Engineer: How does a binder hold on to a site crowded with lysines and arginines, yet broken up by acidic residues and hydrophobic patches? The target is a bacterial polysaccharide pyruvyl transferase domain-containing protein, and the binder is an 86-residue minibinder.

Target sequence: MIRPLWGGRDRTRKTDKHALVVGPYRVHNFGDDLIGAVIAKRLQKEGYRVSIPKLSVENSRWLGTRYAETYDGLFATADLVVVGGGGIMSDTAGAKPGASYLEIVAKAIAQGALTDQPMVVTGVGAGPWLRDKSRRLALEISGRAQFVGVRDRESQEHLSRLGVEENKIVAGADLALLTSDYLRFRRRRSRGRTIGLQFDIAQFEDMRENPHLATVEAAVAGFANSSARNMVLVSNGRHRSQLADAAPDCELLRYTTLKDFLPRLADLDGLMTSHLHLAITAYSQRIPSFSLYVREKTRRFYDQIGHPERAVDLRTATPDDVRRLIAAMETARWSPFDEERLRQLKAQSRQLLHLLP

Starting binder: SAIEELAAVADEEDLDFVIESFKDYDEDFGSDPDITVDDFLDFLFASGDDDSPRFSPRKRDAIIAILRGHASTPEEFHALLAAVVS

Co-folded model of the target and the binder:
């Protein structure tokens, strides 16, 4: 079988473009997997076959992406490398944050598997960095990339201070805002006033310094046990909700696959969450979302949507703050302000996807 | 053994996650002779963006102490890796 070498016309116009998406998909976390899915759908729209190593078989099947247990051979065959999703360019997630995801890229460069293929970093939070290794990796990967698309202004400022060329940095909004624009799933009619409640803070020792923590937890558990609403305890991973023992009659909704989880989130009438991507996804579905937040990035989202009153810092929260949020949830409505704000934020998120060639 | 010590500080799901993390790490980095237990610990405790670390600080510190106790050099780490993966 012989192909003419000189032929300028592309008689093989069927795409053989391969895009490799690198990110924290081994963790089995809703927010990360969702961002990877949005990136994958955008790449497919641009004609790529997409590989997302470590993403589950079930999510890969639903997305139409190639399942891969490892990165073996994928950098060398990629026509585009996308480093995407989440806070992989920072030290802020736990004690040992996402440096290993950047290390796999750095290893591919050092081994000659990733040479001159285009690479784009997009949809990420960046900084701060606590370790020289993490700063060095972030600078190396950003220097190799054609663009670095970040989801907030703080990330842009961190990259600028690190020394990344300003013309590479594009600031936008979180890619989870584009969930329904890129992912198709069935929405069911609401069956009542269903409230999602996610409160998973046991892994965060800095919350123990709040002298009101026990009474805040009791107030949240009291809300979970309210008979006035249909309450669903939501988990962004396979773990059992922290509230399950205190509210044993509530349905447990755990993230297992995007296909099954997204319709259930879209059917909520309200959400109170301790975590970022549940809040963003709910807002993108025009569901009022409230937070007893753990991390500053969650507060920044509530500033972005123009509802700082919907977020309370759990480190200083009191039971009165919990009661205030519950009361606000009962009266909150999706407004023309929210609709316009969502439209503006989606446009900013699209700028990050437009970095993908 | 390292697995027996880990079983004393981690429930079945956490232990399974640690073992699967060793297998994943071996597949991605096992050909590199210079990898260390601390490189693996970075991989093991890497979390996604949602600020949901899998391990409490106390459980994390216990796992760190156990694994560092079994490997202090790249050679010792490769021996540990082989023992867990096999």
């Amino acid at each position: 079988m012989i192909r003419p070498l000189w032929g300028g016309r592309d008689r093989t116009r069927k795409t053989d473009k391969h895009a490799l998406v690198v990110g924290p998909y081994r963790v089995h976390n809703f927010g990360d997997d969702l961002i990877g899915a949005v990136i994958a759908k955008r790449l497919q729209k641009e004609g790529y076959r997409v590989s997302i190593p470590k993403l589950s078989v079930e999510n890969s099947r639903w997305l139409g992406t190639r399942y891969a247990e490892t990165y073996d051979g994928l950098f060398a065959t990629a026509d585009l490398v996308v480093v995407g999703g989440g806070g992989i360019m920072s030290d802020t997630a736990g004690a040992k944050p996402g440096a290993s995801y950047l290390e796999i890229v750095a290893k591919a460069i050092a081994q000659g598997a990733l040479t001159d293929q285009p690479m784009v970093v997009t949809g990420v939070g960046a900084g701060p960095w606590l370790r020289d290794k993490s700063r060095r990796l972030a600078l190396e990967i950003s220097g190799r990339a054609q663009f670095v698309g970040v989801r907030d202004r703080e990330s842009q400022e961190h990259l600028s201070r690190l020394g990344v060329e300003e013309n590479k940095i594009v600031a936008g909004a979180d890619l989870a805002l584009l969930t329904s624009d890129y992912l198709r799933f069935r929405r069911r009619r609401s069956r009542g006033r269903t409230i999602g409640l996610q409160f998973d803070i046991a892994q965060f020792e800095d919350m123990r310094e709040n002298p009101h923590l026990a009474t805040v937890e009791a107030a949240v558990a009291g809300f979970a046990n309210s008979s006035a609403r249909n309450m669903v305890l939501v988990s962004n991973g396979r773990h059992r909700s922290q509230l399950a023992d205190a509210a044993p009659d509530c349905e447990l909704l755990r993230y297992t696959t995007l296909k099954d989880f997204l319709p259930r989130l879209a059917d909520l009438d309200g959400l109170m969450t301790s975590h970022l991507h549940l809040a963003i996804t709910a807002y993108s579905q025009r569901i009022p979302s409230f937070s007893l937040y753990v991390r500053e990035k969650t507060r920044r989202f509530y500033d972005q949507i123009g509802h700082p009153e919907r977020a309370v810092d759990l480190r200083t929260a009191t039971p009165d703050d919990v009661r205030r949020l519950i009361a606000a949830m009962e009266t909150a409505r999706w407004s023309p302000f929210d609709e316009e704000r969502l439209r503006q934020l989606k446009a900013q998120s699209r700028q990050l996807l437009h970095l993908l060639p | 053994s390292a697995i027996e010590e880990l079983a004393a500080v981690a429930d079945e799901e956490d232990l399974d996650f640690v073992i699967e993390s060793f297998k994943d790490y071996d597949e991605d980095f096992g050909s590199d002779p210079d990898i260390t237990v601390d490189d693996f610990l970075d991989f093991l405790f890497a979390s996604g963006d949602d600020d949901s670390p899998r391990f409490s600080p106390r459980k994390r510190d216990a796992i760190i102490a156990i694994l560092r106790g079994h490997a202090s050099t790249p050679e010792e780490f490769h021996a540990l890796l082989a023992a867990v993966v096999s």

Analyst: It has to match charge and shape locally, in return for the water it displaces. All structures here are computed rather than measured, so every effect on binding is a prediction.

Engineer: What does Ser52Asn do, in the binder's loop between helices 3 and 4?

Analyst: Predicted binding stays about the same. Serine hydrogen-bonds to target His275, while asparagine rests against that histidine and bonds to target Asn236 instead. It looks like an even trade, and the start remains the running best.

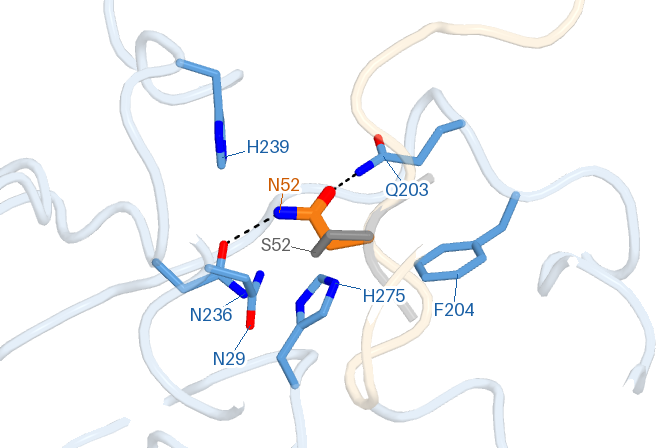
Ser52Asn near target Asn236 and His275, with the old side chain gray, the new one orange and target residues blue. Each close-up shows one of several predicted models, with close polar atoms joined by dashes; the discussion ignores those that don't recur across predictions.

Engineer: And Ser31Met, in the loop after helix 2?

Analyst: This mutant is predicted to bind about as tightly as the start and is set aside. Neither side chain makes a lasting target contact. Elsewhere, binder Asp28 gains packing against target Ile104, and binder Asp24 loses its salt bridge to target Arg26.

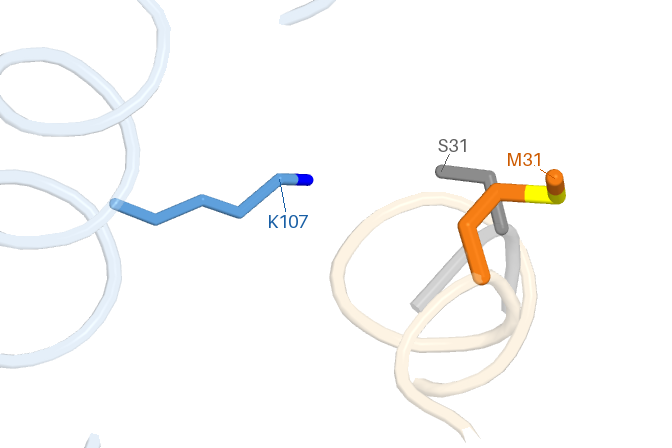
Ser31Met, shown with target Lys107.

Engineer: What about Phe43Asp in helix 3, together with Arg54His in the following loop?

Analyst: The pair is predicted to bind far more weakly and is dropped. Binder Phe43 lies against target Arg26 and Ser100, with its backbone bonded to Arg26, whereas binder Arg54 only grazes target Gln203. The mutant cannot be placed reliably on the target. Losing the ring is a plausible cause, but the swaps aren't separated.

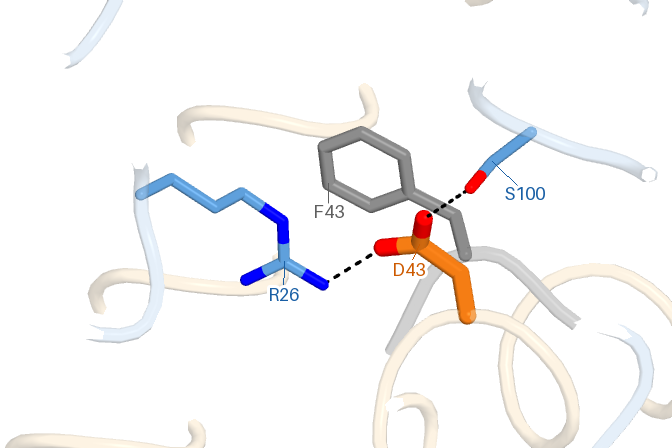
Phe43Asp, shown with target Arg26 and Ser100.

Engineer: How does the loop swap Asp51Trp fare?

Analyst: It leaves predicted binding essentially unchanged, so Asp51 stays. Salt bridges to target Arg295 and Lys297 give way to packing against target Lys96 and Gln203, while contact with Phe204 and a backbone bond to His275 persist. The ring's broad surface may offset the lost charge pairs.

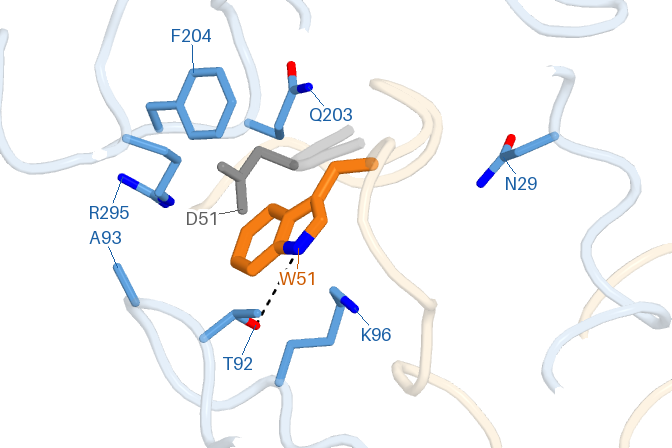
Asp51Trp among target Lys96, Gln203, Phe204 and Arg295.

Engineer: And Phe29Trp, in helix 2?

Analyst: The prediction is roughly a tie, and the start stays. Both rings lie against target Ile104 and Lys107. Tryptophan also reaches target Glu103, with no evident benefit.

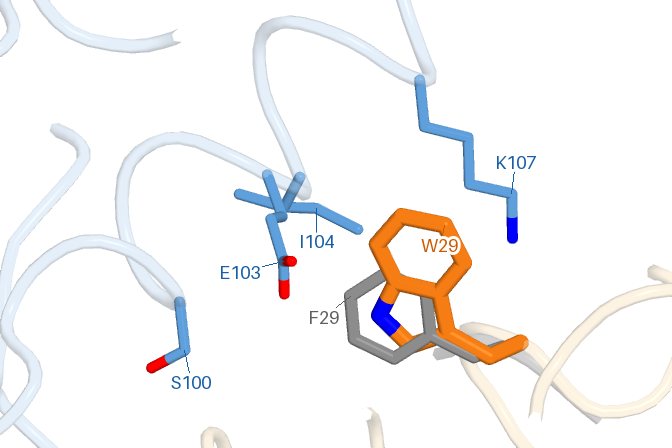
Phe29Trp beside target Glu103, Ile104 and Lys107.

Engineer: What happens with Ser31Asp?

Analyst: It is predicted to bind more tightly and becomes the running best. Where serine has no stable partner, aspartate forms a salt bridge with target Lys107, although binder Asp24 again loses its bridge to target Arg26. Since methionine makes no difference here, the negative charge probably explains the gain.

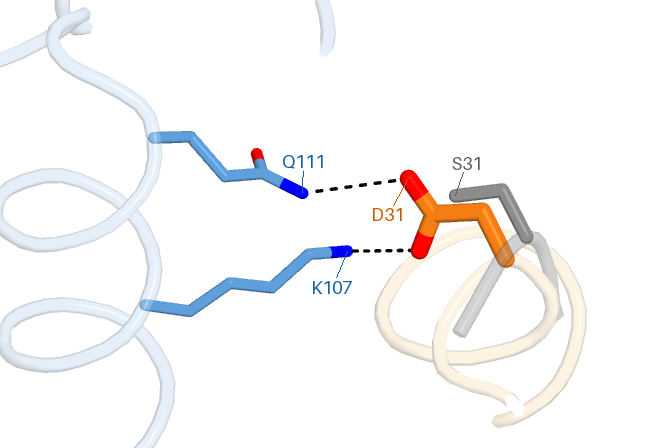
Ser31Asp, shown with target Lys107 and Gln111.

Engineer: On that background, what does Asp28Phe do in helix 2?

Analyst: This mutant is predicted to bind more weakly, so Asp28 stays. The ring settles against target Tyr71 and Ile104, and the backbone bond to Lys107 survives, but the salt bridge to target Lys54 goes. Neighboring binder Phe29 also loses its hold on Ile104 and Lys107. The two rings may compete for one patch, and new polar contacts elsewhere apparently don't compensate.

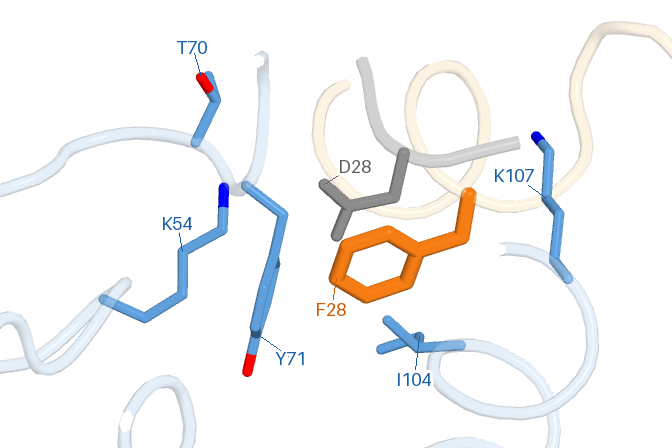
Asp28Phe among target Lys54, Tyr71, Ile104 and Lys107.

Engineer: How about two loop swaps, Asp51Leu and Ser56Met?

Analyst: Together they are predicted to bind more weakly than the running best, and neither is kept. Leu51 retains contact with target Phe204 and His275 and adds a backbone bond to Gln203, but gives up the Arg295 salt bridge. Met56 packs against target Ala202, which serine only brushes. Binder Asp49 and Asp61 also end up near target acids, and binder Asp42 loses its bridge to target Lys133. Poorer charge matching may be responsible, though neither swap can be singled out.

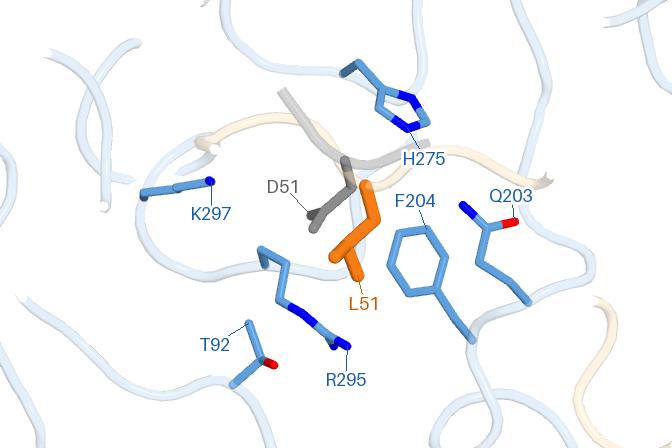
Asp51Leu near target Gln203, Phe204, His275 and Arg295.

Engineer: What about Ala10Leu in an early loop, with Glu27Leu in helix 2?

Analyst: Tighter binding is predicted, and both swaps join the running best. Position 10 has no steady target contact either way. Binder Glu27 touches target Thr70 but sits near the like charge of Glu69, whereas leucine packs against both. Relief of that repulsion is a reasonable inference. However, the swaps come together and the whole binder shifts, with its Gly48 gaining a backbone bond to target Gly87 and its Asp49 changing partners.

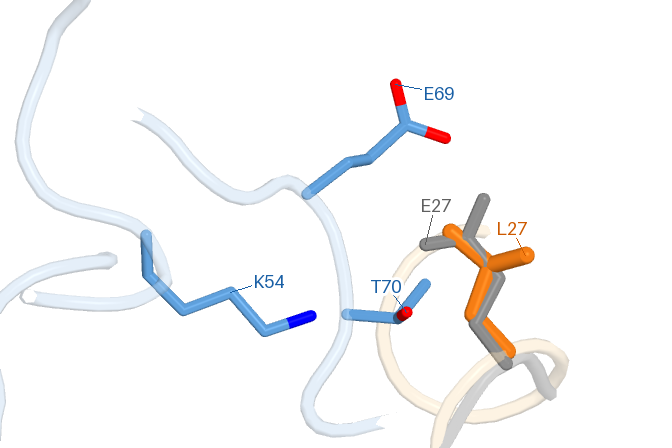
Glu27Leu beside target Lys54, Glu69 and Thr70.

Engineer: What does Asp39Glu do in helix 3?

Analyst: Predicted binding hardly moves, and the swap isn't kept. Aspartate forms a salt bridge with target Lys133, which the longer glutamate only skims. That suggests this bridge contributes little.

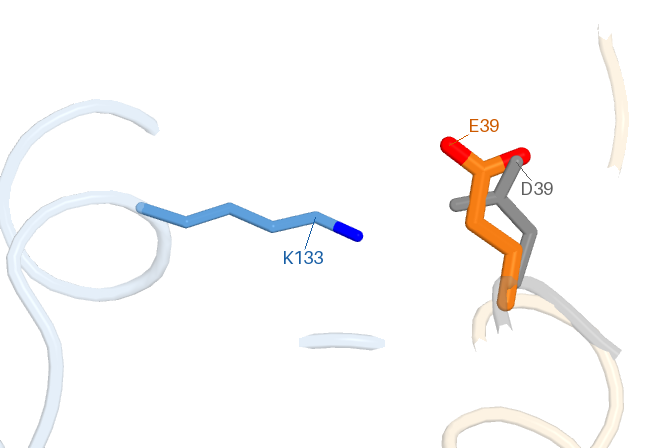
Asp39Glu, shown with target Lys133.

Engineer: And Ser52Trp?

Analyst: It is predicted to bind about as well as the running best, which stands. In this pose serine hydrogen-bonds to target Asn236. Tryptophan leans on target His275 instead, while binder Asp49 loses its contacts with target Asn29 and His275, so gains and losses may cancel.

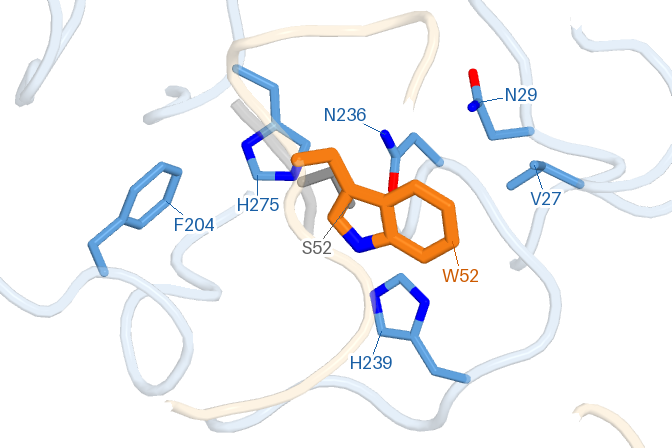
Ser52Trp near target Asn29, Asn236 and His275.

Engineer: How do Asp39Asn and Phe43Leu fare together in helix 3?

Analyst: This mutant is predicted to bind more weakly and is discarded. Asn39 loses the salt bridge to target Lys133. Leu43 keeps the backbone bond to target Arg26 but no longer packs against it, touching target Ser100 and Tyr101. Because Asp39Glu gives up the same bridge at no clear cost, suspicion falls on the missing ring, whose flat face suits arginine. No mutant isolates that change, though.

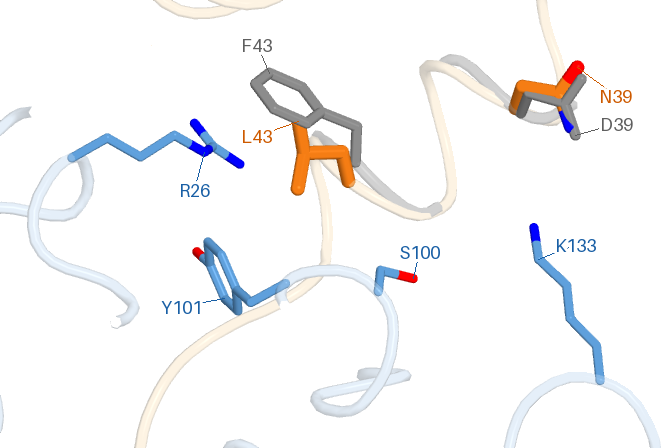
Phe43Leu and Asp39Asn, with target Arg26, Ser100, Tyr101 and Lys133.

Engineer: What about Asp49Thr, in the loop after helix 3?

Analyst: No real change in binding is predicted, so Asp49 stays. Aspartate touches target Asn29 and hydrogen-bonds to His275, while threonine makes only glancing contacts. Binder Asp50 gains packing against target Arg295, but the contacts don't clearly explain the tolerance.

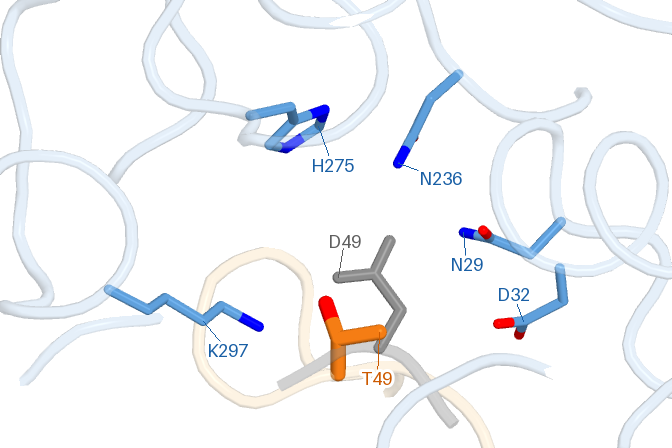
Asp49Thr among target Asn29, Asp32, His275 and Lys297.

Engineer: And Arg54Leu, in the same loop?

Analyst: The mutant is predicted to bind more tightly and takes over as the running best. Arginine scarcely reaches target Gln203, whereas the backbone of Leu54 hydrogen-bonds to target Arg238. Binder Asp14 and Phe17 also engage Arg238, through a salt bridge and packing. Removing a positive charge may let that target arginine approach. Farther off, target Thr70 loses contact with binder Leu27 and bonds to binder Asp28.

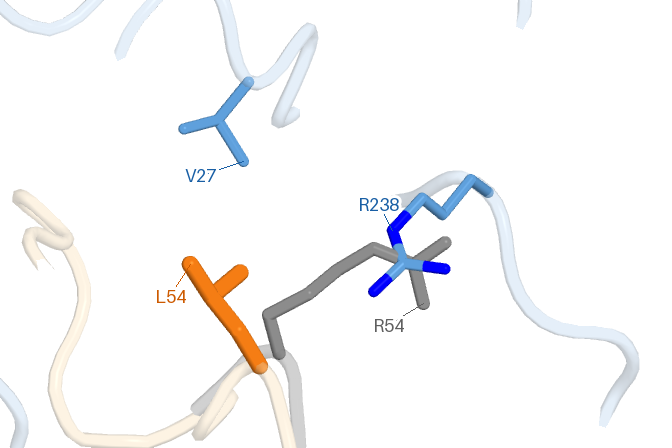
Arg54Leu, shown with target Val27 and Arg238.

Engineer: Which design comes out best overall?

Analyst: The one carrying Ala10Leu, Glu27Leu, Ser31Asp and Arg54Leu. It is predicted to bind far more tightly than the start, and its interface is modeled with confidence.

Its sequence: SAIEELAAVLDEEDLDFVIESFKDYDLDFGDDPDITVDDFLDFLFASGDDDSPLFSPRKRDAIIAILRGHASTPEEFHALLAAVVS

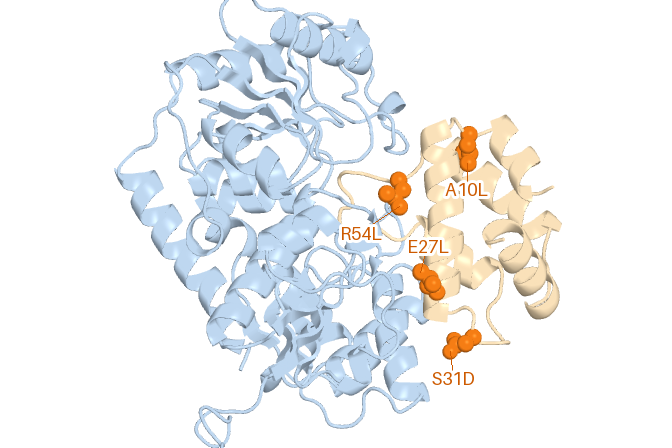
The whole final complex, with the target pale blue, the binder pale orange and the side chains that differ from the start as orange spheres.

Engineer: So what does this target want from a binder?

Analyst: The predictions favor acids aimed at particular basic residues: binder Asp28 at target Lys54, Asp31 at Lys107 and, less directly supported, Asp14 at Arg238. They also favor keeping aromatic packing, with binder Phe43 against target Arg26, and phenylalanine or tryptophan at binder position 29 against target Ile104 and Lys107.

Uncharged leucine is favored at binder position 54, near target Arg238, and probably at 27, beside target Glu69, though that evidence is shared with Ala10Leu. The binder's loop from Asp49 to Ser52 supplies polar contacts around target His275, Arg295 and Lys297, yet the single swaps at 49, 51 and 52 leave predicted binding level.

The predictions argue against placing like charges together, trading the binder's Asp28 for a ring, or making the paired swaps that remove its Phe43 or Asp51. Extra bulk alone brings no expected gain at binder positions 29, 31 or 52.